Engineer: The target is the cell envelope biogenesis protein TolA from Bordetella genomosp. 11: MSIIKLSLSAIALSIPAVTFTAHAQTQAPMTNKEIDAQYRADQKKCDGMKGNEKDVCQKEAKATRDSAKADAKQAKEQAEARHDATKEKRESAYDVAKAKCDTLSGNAKDACMADAKTRYGK

The starting minibinder is: DDYLEIILFRIYFLFEKTAKQINDDEDKDELDDFMVELDQIMQKGDPKKLKKFIKKFLKFILR

Analyst: Every structure and binding verdict here comes from computation, not experiment.

Engineer: The first candidate swaps binder Asp32 to Tyr. How does it fare?

Analyst: It is inferior by the score, so the starting design remains the running best. Asp32 forms a salt bridge with target Lys76, despite nearby Glu80. With Tyr, no reliable pose emerges. A bulky, uncharged ring may suit this charged patch poorly.

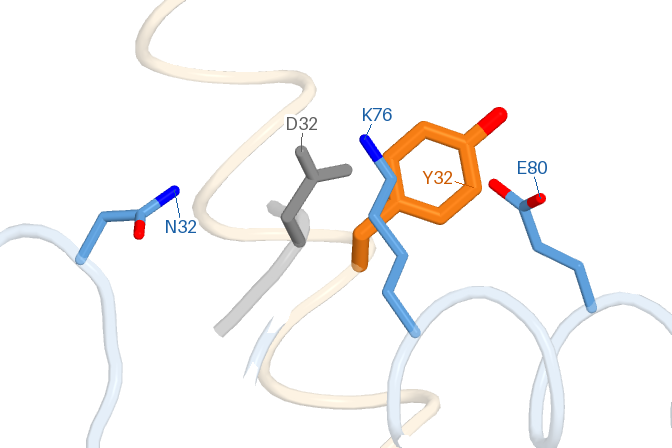
Binder Asp32 to Tyr, with the old side chain gray, the new one orange, and target Asn32, Lys76 and Glu80 blue. In every panel, a dashed line is a polar contact in that particular model; a bond that most other predictions lack is treated as absent in the text.

Engineer: What about binder Leu8 to Ala?

Analyst: Far superior by the score, it becomes the running best. Neither side chain holds a steady target contact, so the effect is probably indirect. The pose shifts: binder Phe9 trades target Tyr120 for Lys87, and binder Asp29 gains a backbone hydrogen bond to target Asn32.

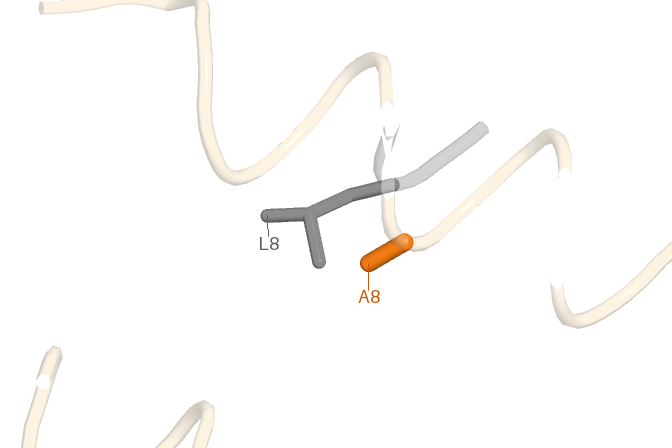
Binder Leu8 to Ala, with no target residue close enough to draw.

Engineer: And binder Phe9 to Asp?

Analyst: That swap is far superior by the score and is carried forward. Phe9 lies against target His83, Thr86, Lys87 and Arg90. Asp keeps His83 and forms a salt bridge with Arg90, so this polar, positive patch seems to prefer a carboxylate to a hydrophobic ring. Binder Tyr12 also gains a hydrogen bond to target Ala79's backbone.

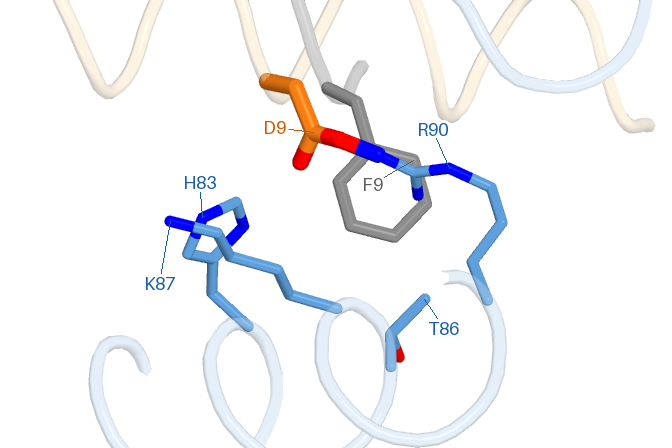
Binder Phe9 to Asp beside target His83, Thr86, Lys87 and Arg90.

Engineer: Next come binder Arg10 to Lys, Tyr12 to Asn, Asp29 to Asn and Asp33 to Tyr.

Analyst: Together they are far inferior by the score, with no dependable pose. In the running best, Tyr12 rests on target His83, Asp29 pairs with target Lys69, and Asp33 hydrogen-bonds to the backbone of target Asn32 and Lys33. Disturbing these may be costly, but no single swap can be blamed.

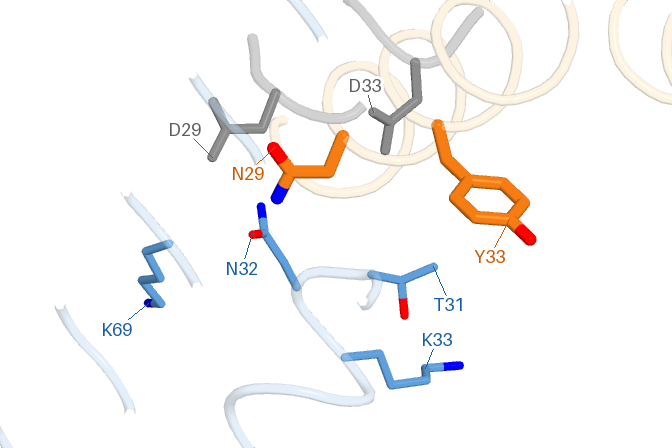
Binder Asp33 to Tyr and Asp29 to Asn near target Thr31, Asn32, Lys33 and Lys69.

Engineer: How about binder Ile6 to Phe, Ala8 to Lys, Tyr12 to Gly and Asp29 to Ser?

Analyst: By the score, this candidate is far inferior. The pose moves, Phe6 loses the isoleucine's packing on target Tyr120 and Gly121, and Ser29 cannot pair with target Lys69. Gly12 gives up the hydrogen bond to target Ala79 and, being flexible, may weaken the first helix.

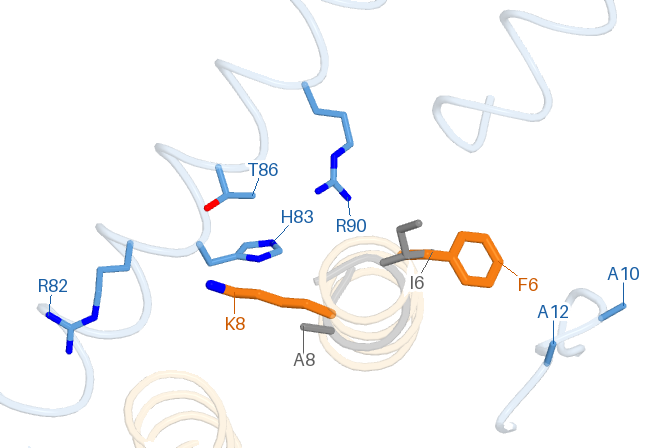
Binder Ile6 to Phe and Ala8 to Lys, overlaid near target Arg82, His83, Thr86 and Arg90.

Engineer: Suppose the binder takes Glu5 to Asn, Arg10 to Ala, Tyr12 to Lys and Asp32 to Ser.

Analyst: The result is far inferior by the score, and its placement is uncertain. The swaps remove side chains that touch the target: Glu5 at Thr86, Tyr12 at His83 and Asp32 at Lys76. Their separate costs are unknown.

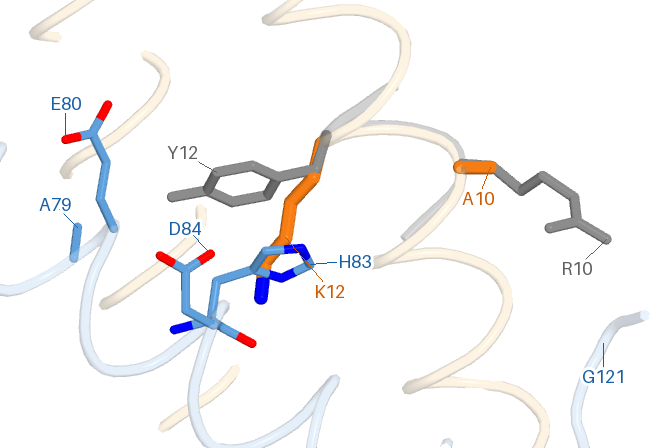
Binder Tyr12 to Lys and Arg10 to Ala, overlaid near target Ala79, His83 and Gly121.

Engineer: What does binder Asp2 to Ile do alone?

Analyst: It is about level by the score and is not kept. Asp2 has no steady partner here, whereas Ile packs against target Arg90 and Tyr120, and binder Glu5 gains a salt bridge with that arginine. These extra contacts bring no clear benefit.

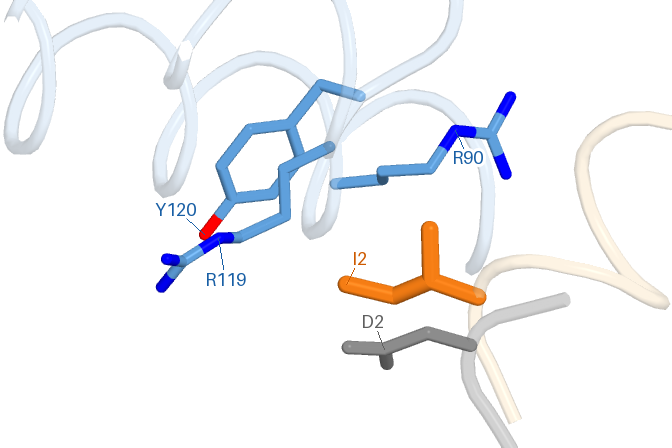
Binder Asp2 to Ile beside target Arg90, Arg119 and Tyr120.

Engineer: And binder Arg10 to Lys by itself?

Analyst: The score is essentially unchanged, so Arg stays. It only grazes target Gly121, and Lys has no lasting contact, though the pose shifts. This suggests the earlier combination containing Lys10 suffered from its other swaps.

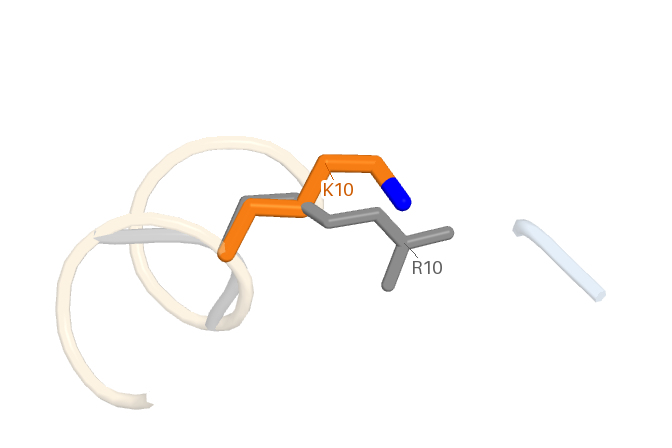
Binder Arg10 to Lys in overlay, with no target residue near enough to show.

Engineer: Now consider binder Asp2 to Ile, Ile6 to Lys, Glu16 to Lys and Met35 to Ile.

Analyst: This candidate is superior by the score, and all four swaps join the running best. Ile2 again meets target Arg90 and Tyr120, while Lys6 adds a hydrogen bond to target Gly121's backbone. Ile35, like Met, leans on target Lys76, and position 16 has no steady contact either way. Since Ile2 alone is neutral, the others presumably matter, but none is isolated.

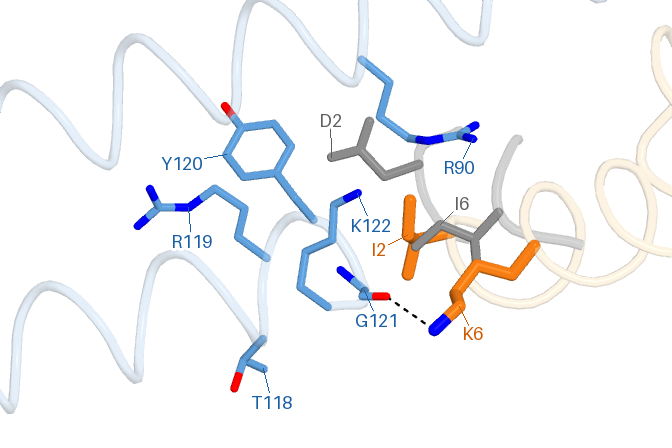
Binder Ile6 to Lys and Asp2 to Ile near target Arg90, Tyr120 and Gly121.

Engineer: What follows from binder Ile2 to Trp, Lys6 to Tyr, Asp9 to Asn and Ile35 to Glu?

Analyst: That set is inferior by the score. Trp2 keeps the same partners, but Tyr6 loses target Gly121. Neutral Asn9 gives up the salt bridge with target Arg90 and a hydrogen bond to target His83, while Glu35 brings negative charge near target Glu80. Any of these could contribute.

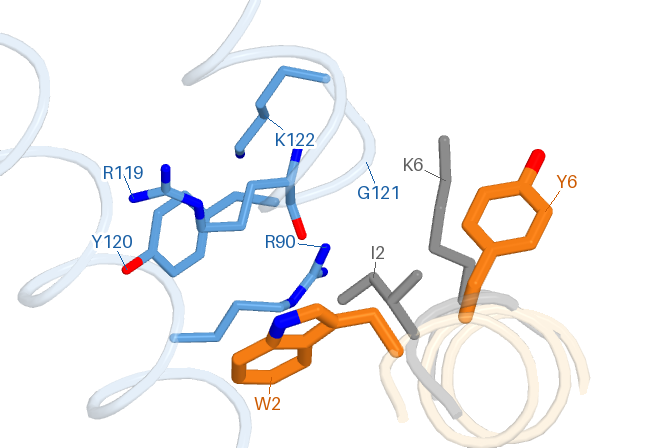
Binder Ile2 to Trp and Lys6 to Tyr near target Arg90, Tyr120 and Gly121.

Engineer: On the binder's second helix, what about Asp29 to Pro, Asp33 to Gln, Ile35 to Leu and Asp39 to Tyr?

Analyst: The score rates it far inferior. The binder docks differently, without Asp29's salt bridge to target Lys69 or Asp39's to target Arg82. Gln33 bonds to target Met30's backbone instead of Asn32 and Lys33. Proline may also distort the helix.

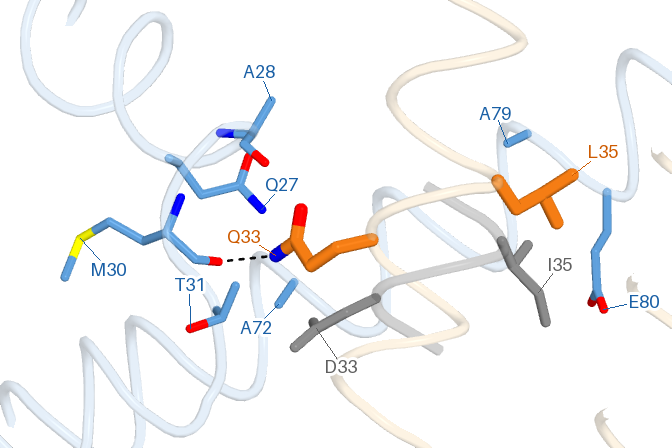
Binder Asp33 to Gln and Ile35 to Leu near target Met30, Thr31, Ala79 and Glu80.

Engineer: How does binder Asp29 to Asn fare alone?

Analyst: It roughly ties by the score, so Asp stays. Asn keeps the backbone hydrogen bond to target Asn32, losing both the attraction to target Lys69 and the repulsion from target Asp36. Those may offset each other, making the charge dispensable.

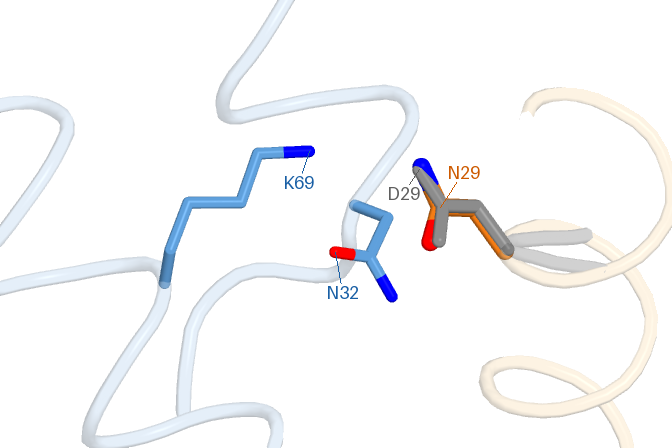
Binder Asp29 to Asn, overlaid beside target Asn32 and Lys69.

Engineer: And binder Asp29 to Glu, Ile35 to Val, Asp39 to Glu and Gln43 to Val?

Analyst: These are comparable by the score, leaving the running best unchanged. The longer acids preserve the salt bridges to target Lys69 and Arg82, Val35 still touches target Lys76, and Val43 loses only a marginal contact. Conserving the chemistry seems to be tolerated.

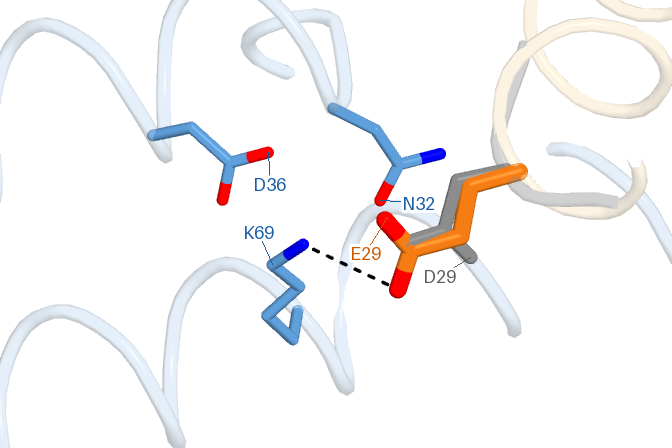
Binder Asp29 to Glu beside target Asn32, Asp36 and Lys69.

Engineer: What happens with binder Glu5 to His?

Analyst: The score hardly moves, and Glu is retained. The pose shifts, and His only brushes target Thr86 and Arg90, losing the salt bridge to the latter. That bridge appears optional, perhaps because binder Asp9 can pair with the same arginine.

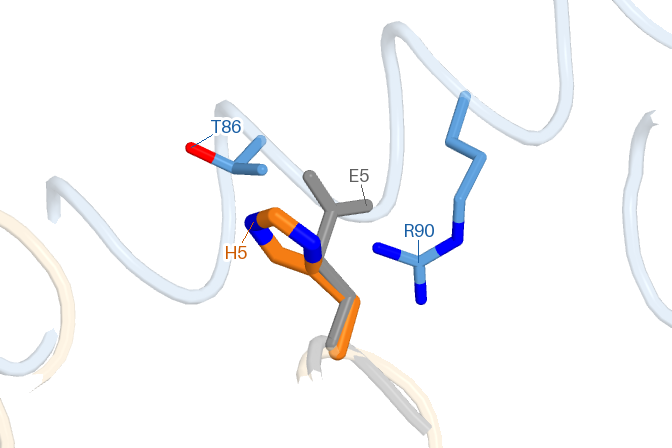
Binder Glu5 to His, overlaid beside target Thr86 and Arg90.

Engineer: Take binder Ile2 to Gln, Tyr12 to Val, Asp29 to Thr and Asp33 to Leu.

Analyst: This combination is far inferior by the score. Gln2 leaves target Arg90 and Tyr120 for Arg119. The other three keep some packing but lose their hydrogen bonds, Val12 to target Ala79, Thr29 to target Asn32, and Leu33 to target Asn32 and Lys33. Packing alone apparently cannot replace those bonds.

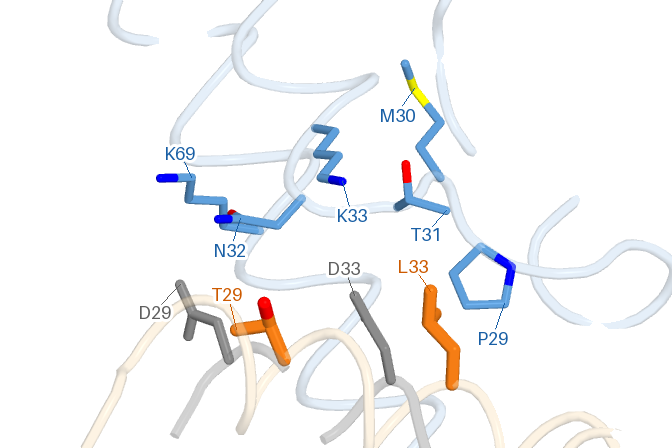
Binder Asp33 to Leu and Asp29 to Thr near target Thr31, Asn32, Lys33 and Lys69.

Engineer: And binder Asp9 to Lys, Asp32 to Gln, Asp33 to Thr and Ile35 to Val?

Analyst: It comes out far inferior by the score, with no trustworthy pose. Lys9 would put a positive charge where Asp pairs with target Arg90, and Thr33 replaces the acid that bonds to target Asn32 and Lys33. Both are plausible causes, though neither is tested alone.

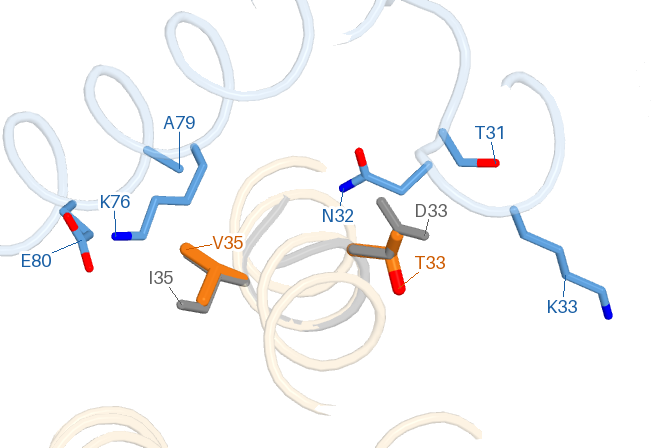
Binder Asp33 to Thr and Ile35 to Val, overlaid near target Thr31, Asn32, Lys33 and Lys76.

Engineer: Which design is best overall?

Analyst: The one carrying Asp2 to Ile, Ile6 to Lys, Leu8 to Ala, Phe9 to Asp, Glu16 to Lys and Met35 to Ile. It is far superior to the start by the score, with a confidently predicted interface: DIYLEKIADRIYFLFKKTAKQINDDEDKDELDDFIVELDQIMQKGDPKKLKKFIKKFLKFILR

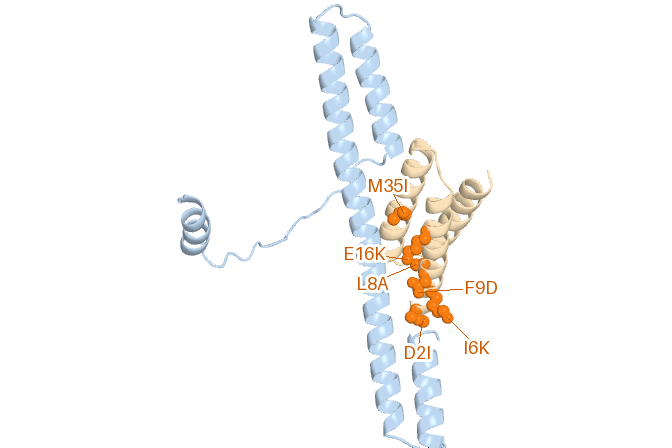
The final complex, with the target pale blue, the binder pale orange, and side chains that differ from the start as orange spheres.

Engineer: What does this target want from a binder?

Analyst: On the binder's first helix, the predictions favor Asp9 facing target His83 and Arg90, and small Ala at position 8. Tyr12 bonds to target Ala79, while Ile2 and Lys6 cover target Tyr120 and Gly121, with less certain individual value.

On the second helix, they favor Asp33 against target Asn32 and Lys33, Asp32 and aliphatic residues at 35 and 36 around target Lys76, and an acid at 39 for target Arg82. Position 29 accepts Asp, Asn or Glu, each keeping the backbone bond to target Asn32.

They argue against Tyr at binder position 32 and returning to Phe at 9. Every candidate replacing binder Tyr12 or Asp33 is far inferior by the score, so both are best kept, although that evidence comes only from combined swaps.